Interviewer: What surface of the target does the binder cover?

Designer: The target is an AAA family ATPase from Actinomycetes. The minibinder covers an exposed strand edge and the largely hydrophobic surface beside it. All structures and gains or losses in binding here are computed, and none has been measured.

Interviewer: The target sequence is: MAIETGAVVVITGVMASGKSTVAEALCARLPRSAHVRGDVFRRMIASGRVDLPPDADTEAAAQLRLRYRISAMVAEEYARAGFTAVVQDVILGDHLDGYVRSIGRPVYVVVLDPDDDAVAAREAGRG

The starting binder is: MKIEFEPDEPFPFKVRAEIDRKDPDELLELLEYAGKRAKKPRSKHKKFAKNSKLVIIIYIKLRN

Predicted starting complex, target first:
Amino acid sequence: MAIETGAVVVITGVMASGKSTVAEALCARLPRSAHVRGDVFRRMIASGRVDLPPDADTEAAAQLRLRYRISAMVAEEYARAGFTAVVQDVILGDHLDGYVRSIGRPVYVVVLDPDDDAVAAREAGRG
Amino acid sequence: MKIEFEPDEPFPFKVRAEIDRKDPDELLELLEYAGKRAKKPRSKHKKFAKNSKLVIIIYIKLRN
Repeated sequence: MAIETGAVVVITGVMASGKSTVAEALCARLPRSAHVRGDVFRRMIASGRVDLPPDADTEAAAQLRLRYRISAMVAEEYARAGFTAVVQDVILGDHLDGYVRSIGRPVYVVVLDPDDDAVAAREAGRG
Repeated sequence: MKIEFEPDEPFPFKVRAEIDRKDPDELLELLEYAGKRAKKPRSKHKKFAKNSKLVIIIYIKLRN
């Protein structure tokens, strides 16, 4: 398959859209895969982490951009090594465009768009 | 599995599909299918794809 030749697969979508389930299942089916969870890079900030919404705070926005930049670098390194890098994060809008442009490997972007009824249920449950 | 190709947008190639949340093999088949179909990008996609970089956008609705 073309995705087995050192590609990056970005699993994105709104919160509670099923990203981790899809990413884990995909990784398990691939012969050589690396699961790049964007939240790991946020948690690596041991002090000074800003958890405010990025559209409400300039430092929060800067840290979000940092997370995306680091995530893309890691994904590209695994892809260069011959793994399928499966990225899991909420990367939307202009951020997605910049993310994809920053990767020098073949990129598949999977945008999860859950059912309207399922979105309402998931938002209530905070999945 | 339902597959629909979308008009050209900011990205060179878009696919819309509906797959079963409980069947990851559908996703793998979709990725392989989309990759094969996207290997021949139109000339208007070259500026966006930068020297033959493959970019595929797949919108997926999970049924379960």

How do they meet?

Designer: The binder's third strand pairs with target V107 through D113 by backbone hydrogen bonds. On its first helix, L27, L28 and L31 gather around target L26, and D25 forms a salt bridge with target R29. Each step changes the best binder so far, the parent sequence, and is compared with it.

Interviewer: What does G35I do?

Designer: Predicted binding stays about the same. Glycine, in the first helix, only grazes target Y108, while isoleucine reaches A2, I3 and Y108. However, binder L31 loses Y108 and L54 loses target P106, so the added bulk may simply trade contacts. The parent sequence stays.

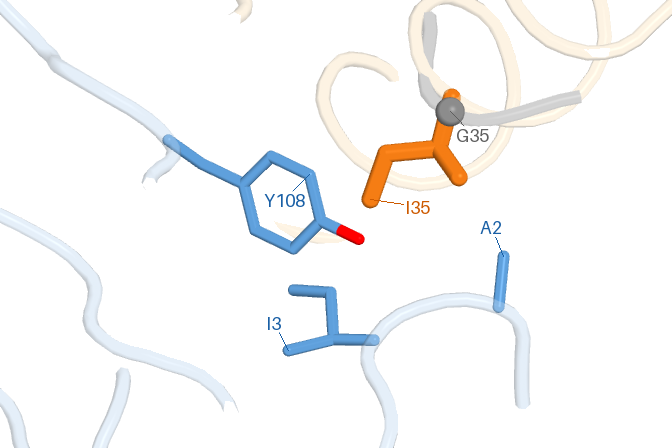
G35I near target A2, I3 and Y108, with the old side chain gray, the new one orange and target residues blue. Only one of the repeated predictions is pictured each time, with dashes for its possible hydrogen bonds; the discussion ignores those that don't recur across predictions.

Interviewer: And L28Q+E32K+L54A?

Designer: The modelled interaction gets weaker, and the binder cannot be placed reliably. In the parent sequence, helix residue L28 rests against target L26, R29 and L30, E32 against M1, and loop residue L54 against P106. Replacing both leucines probably costs hydrophobic contact, but no single change can be blamed. The set is dropped.

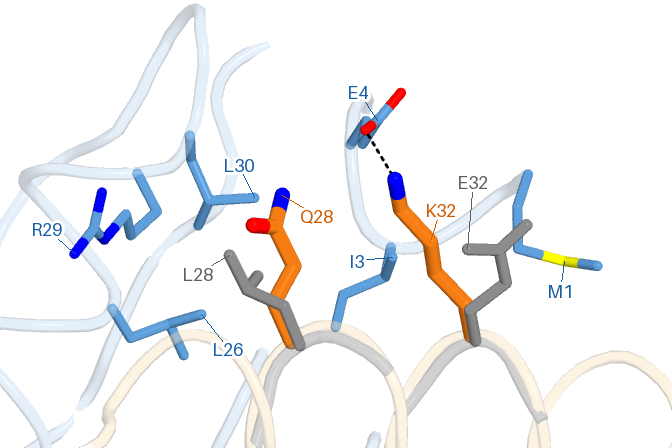
L28Q+E32K with target M1, I3, E4, L26, R29 and L30.

Interviewer: What about G35Y+K53S?

Designer: Predicted binding is essentially unchanged. Tyrosine meets target A2 and Y108, so extra bulk at 35 again brings no evident benefit. In the loop, K53 hydrogen-bonds to the target backbone at V100 and I103, whereas serine bonds to it at R105, perhaps compensating. Neither change is kept.

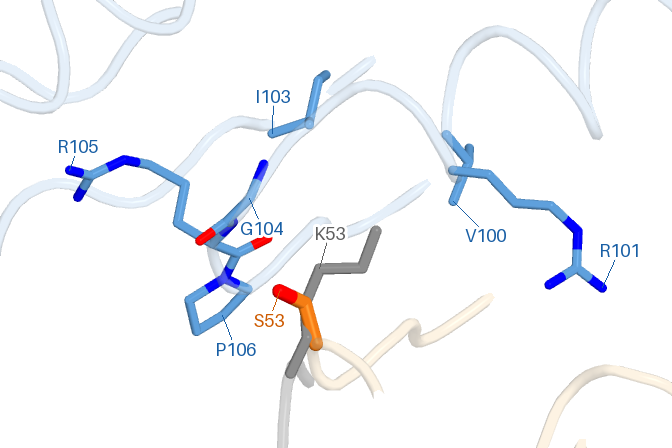
K53S beside target V100, R101 and I103 through P106.

Interviewer: How does F11M+K39D fare?

Designer: The modelled interaction holds level, and the parent sequence stands. Binder loop position 11 has no lasting target contact with either side chain. Helix residue K39 only brushes target A2, and aspartate loses even that, so little seems at stake.

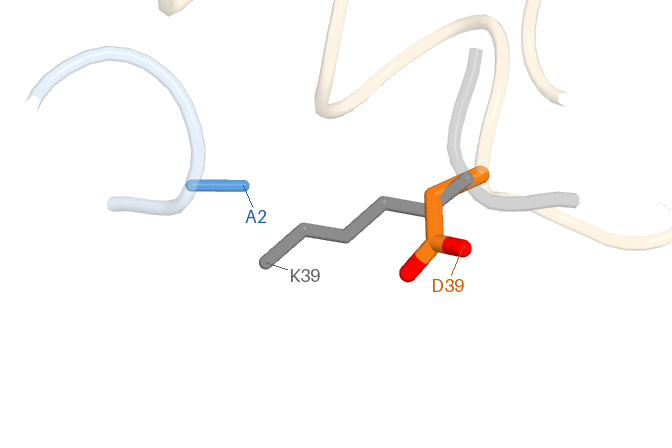
K39D near target A2.

Interviewer: What happens with I57Y?

Designer: Predicted binding is stronger. Isoleucine, on the pairing strand, contacts target V109. Tyrosine keeps that contact and extends to L96 on a target helix, so the longer aromatic side chain likely covers hydrophobic surface that isoleucine cannot reach. Y57 enters the parent sequence.

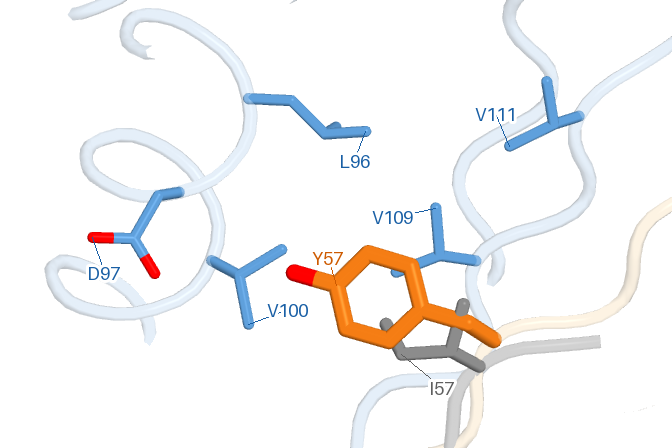
I57Y among target L96, D97, V100, V109 and V111.

Interviewer: And V55F+I56L+I58E?

Designer: This gives a weaker modelled interaction and is discarded. All are strand positions. Phenylalanine still meets target V100, as valine does. Leucine keeps target Y108 but loses isoleucine's backbone bond to V107. Glutamate preserves the backbone pairing with V109 and V111, yet puts a charge beside hydrophobic surface. Together they also remove branched side chains that favor strands, so several causes are plausible.

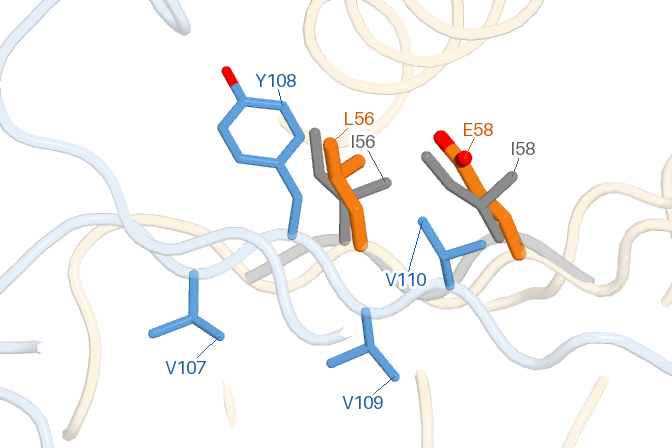
I58E+I56L opposite target V107 through V110.

Interviewer: What comes of I58Q+K61L?

Designer: Predicted binding is weaker, and the binder shifts position. Glutamine loses the backbone bonds that I58 makes to target V109 and V111, and only skims the strand. Leucine loses K61's contact with target D113. Disrupted strand pairing may explain it, though either change could be responsible. Both are left behind.

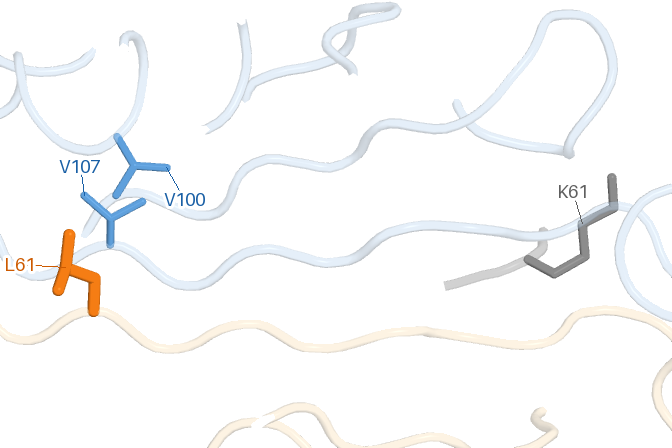
K61L with target V100 and V107, the old binder laid onto the new pose.

Interviewer: How about E6A+D25M?

Designer: There is no clear difference in predicted binding, so neither is adopted. Binder loop position 6 makes no persistent target contact either way. Methionine replaces D25's salt bridge to target R29 by lying against that arginine, which suggests the charge pair is replaceable.

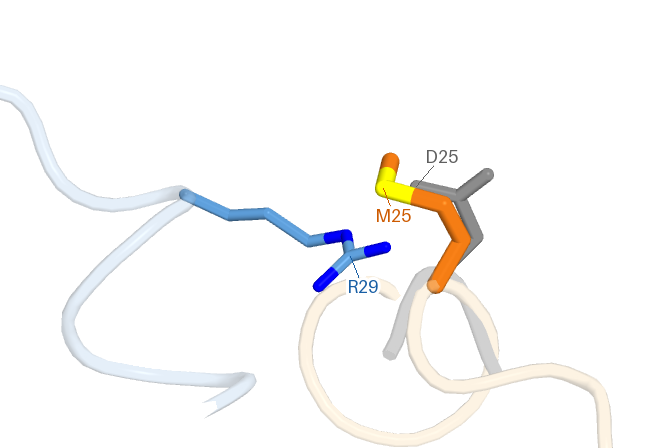
D25M next to target R29.

Interviewer: What does L54M+I58F do?

Designer: The modelled interaction gets much stronger, and both join the parent sequence. Methionine keeps leucine's contacts with target P106 and Y108 and its backbone bond to V107. Phenylalanine retains the pairing with V109 and V111 while adding side-chain contact with Y108 and V110, although binder I56 loses Y108. An aromatic ring filling that hydrophobic patch is a plausible explanation, but methionine may contribute too.

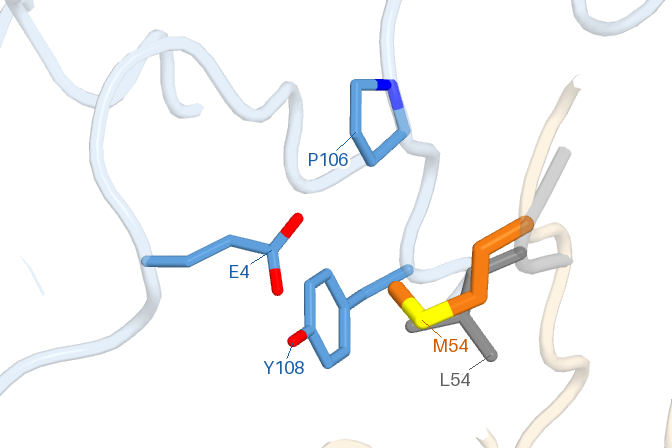
L54M with target E4, P106 and Y108.

Interviewer: And Y59R?

Designer: Predicted binding is weaker, so tyrosine stays. On the pairing strand, Y59 lies against target V111, while arginine makes only glancing contact with V111 and D113. The ring apparently covers the valine better than a flexible, charged chain, and no salt bridge to the aspartate makes up for it.

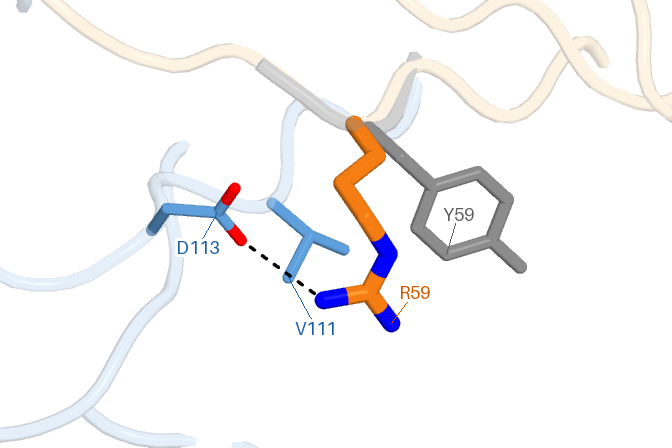
Y59R near target V111 and D113.

Interviewer: What follows from R21T+K53S+M54N?

Designer: The modelled interaction is about as strong as before. Binder loop position 21 has no stable target contact either way. Serine loses K53's bonds to the target backbone, and asparagine keeps P106 and V107 but gives up M54's contact with Y108. The binder shifts, and its D8 and K14 form salt bridges with target R126 and E123, possibly offsetting those losses. The parent sequence is retained.

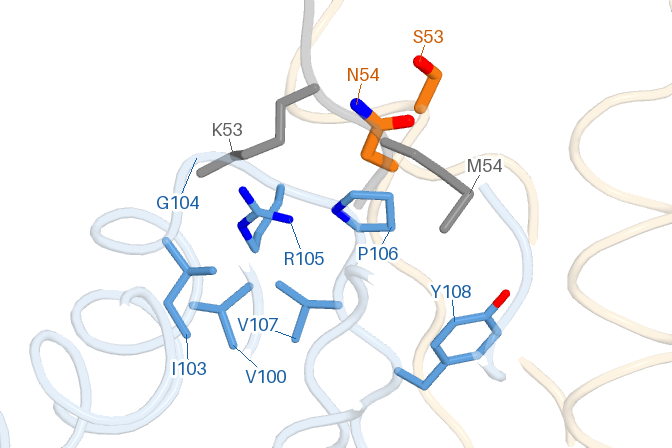
M54N+K53S along target V100 and I103 through Y108.

Interviewer: What about P24F+E29V+I60K?

Designer: Predicted binding is much weaker, with no dependable placement of the binder. In the parent sequence, loop residue P24 touches target A25 and R29, helix residue E29 has no regular target contact, and strand residue I60 lies against L112 while pairing with V111 and D113. A lysine would suit that hydrophobic spot poorly, and losing proline may unsettle the start of the binder's helix. None carries forward.

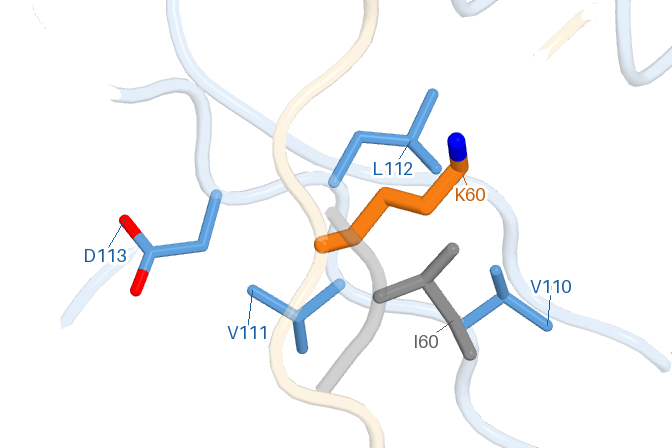
I60K with target V110 through D113, the variant laid onto the earlier design's pose.

Interviewer: And V55A+K61L?

Designer: The modelled interaction gets far weaker, and the pair is dropped. Alanine hardly reaches target V100, which V55 covers. Binder K53 also loses its bond to V100, and M54 loses P106 and Y108. Leucine trades K61's faint contacts with target D113 and D115 for P114 and D116. That end of the strand near V100 seems to loosen, though a nonpolar leucine among aspartates could also hurt.

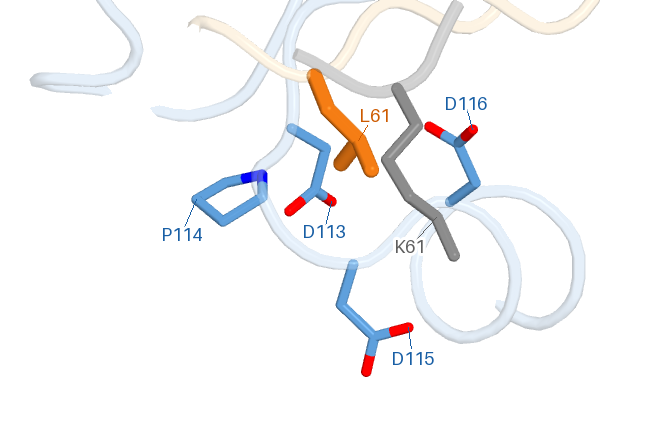
K61L beside target D113, P114, D115 and D116.

Interviewer: How does P24N+I60Q turn out?

Designer: Predicted binding is far weaker, and the binder's position is again uncertain, so the parent sequence stands. The changes remove the proline facing target A25 and R29 and the isoleucine against L112. Glutamine is uncharged but polar, so lost hydrophobic contact could explain both this result and the lysine one. Since 24 changes both times, the positions cannot be separated.

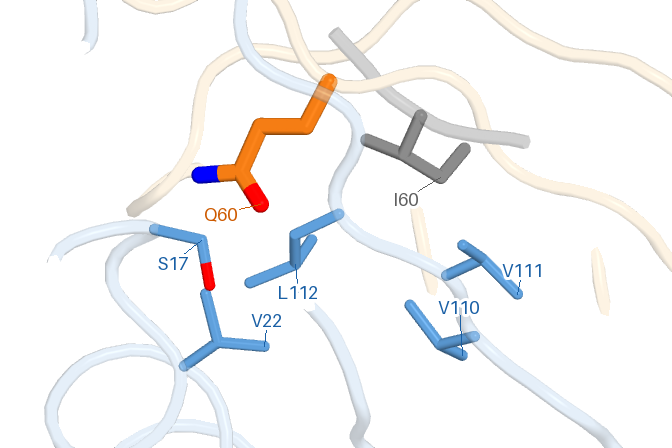
I60Q with target S17, V22 and V110 through L112, the variant laid onto the earlier design's pose.

Interviewer: What does Y57I do?

Designer: The modelled interaction gets weaker, and Y57 remains. Isoleucine touches target V109 and V111 but gives up L96, and new contacts from binder Y59 to target P114 and V119 do not make up the difference. This reversal supports the inference that reaching L96 matters.

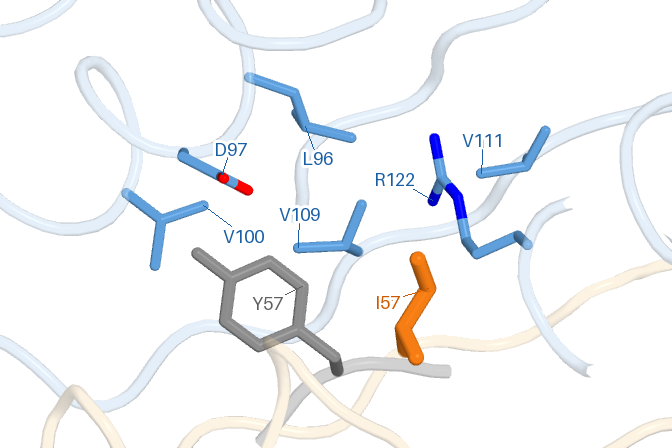
Y57I with target L96, D97, V100, V109, V111 and R122.

Interviewer: And K39R+P41I+I60V?

Designer: Predicted binding is stronger, and the set is carried forward. By now K39 has a salt bridge with target E4, which arginine preserves. Position 41 stays off the interface, though replacing proline may steady the binder's helix. Valine keeps isoleucine's backbone pairing and contact with target L112 and adds V110, while binder L31 gains target V9. The smaller side chain may fit more snugly, but the credit cannot be divided.

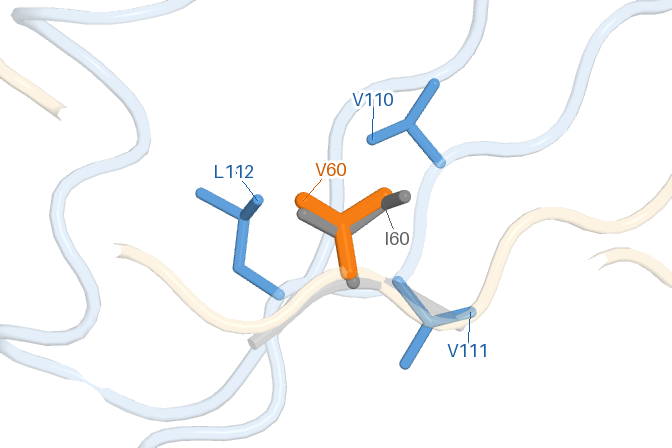
I60V against target V110, V111 and L112.

Interviewer: What about S43A?

Designer: The modelled interaction hardly changes, and serine stays. Neither side chain at this binder helix position makes sustained contact with the target, which fits the neutral result.

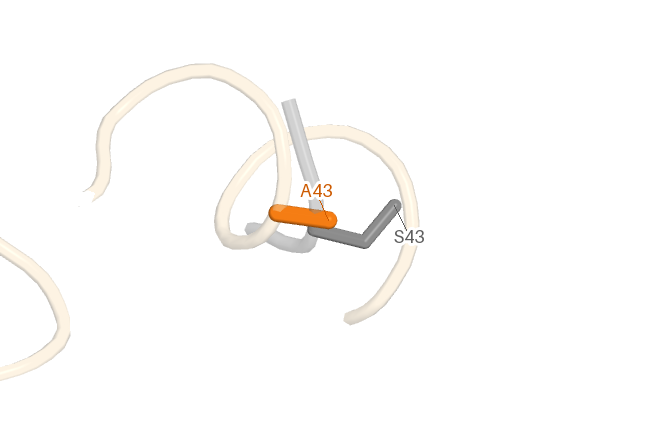
S43A, with no target residue close enough to draw.

Interviewer: And M54L+F58I+V60I?

Designer: Predicted binding is weaker, so these reversals are not kept. Leucine loses M54's contacts with target P106 and Y108. Isoleucine at 58 keeps V110 but loses the ring's contact with Y108, and position 60 has the same partners either way. Backbone pairing survives throughout, which points to poorer side-chain fit as the likely cause.

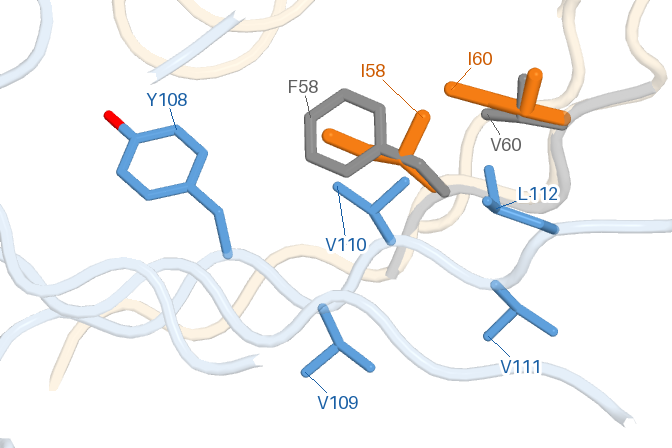
V60I+F58I opposite target Y108 through L112.

Interviewer: Which design is best overall?

Designer: The one carrying K39R+P41I+L54M+I57Y+I58F+I60V. Its predicted binding is much stronger than the starting binder's, and its interface is modelled with confidence.

Its sequence is: MKIEFEPDEPFPFKVRAEIDRKDPDELLELLEYAGKRARKIRSKHKKFAKNSKMVIYFYVKLRN

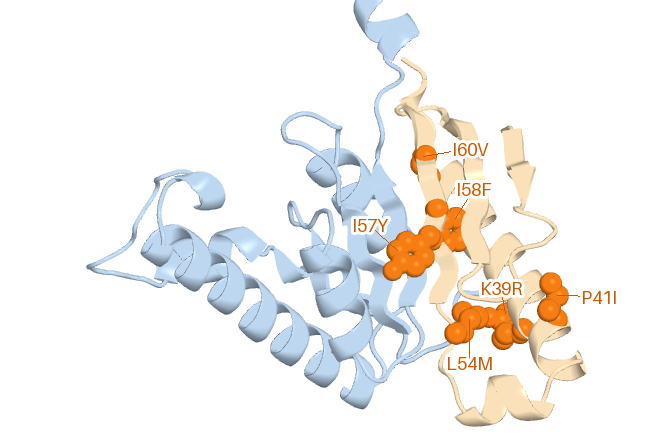
The whole final complex, with the target pale blue, the binder pale orange and side chains that differ from the start as orange spheres.

Interviewer: What does this target want from a binder?

Designer: The predictions favor a strand that pairs with target V107 through D113 and covers the hydrophobic surface on both sides. On one face, they favor valine at binder 55 against target V100, tyrosine at 57 reaching L96 and tyrosine at 59 over V111. The clearest evidence, from single changes, concerns those tyrosines. On the other face, methionine at 54, phenylalanine at 58 and valine at 60 cover target P106, Y108, V110 and L112, though their benefits appear only in combinations.

The favored design also keeps the helix leucines around target L26 and proline at 24. At the rim, binder D25, R39 and K61 pair with target R29, E4 and D115, although D25 appears replaceable. Extra bulk at 35 brings no predicted gain. The predictions caution against polar or charged side chains at 58, 59 and 60, against shrinking 55 or 57, and against changes that break the backbone pairing, remembering that most such changes come in combination with others.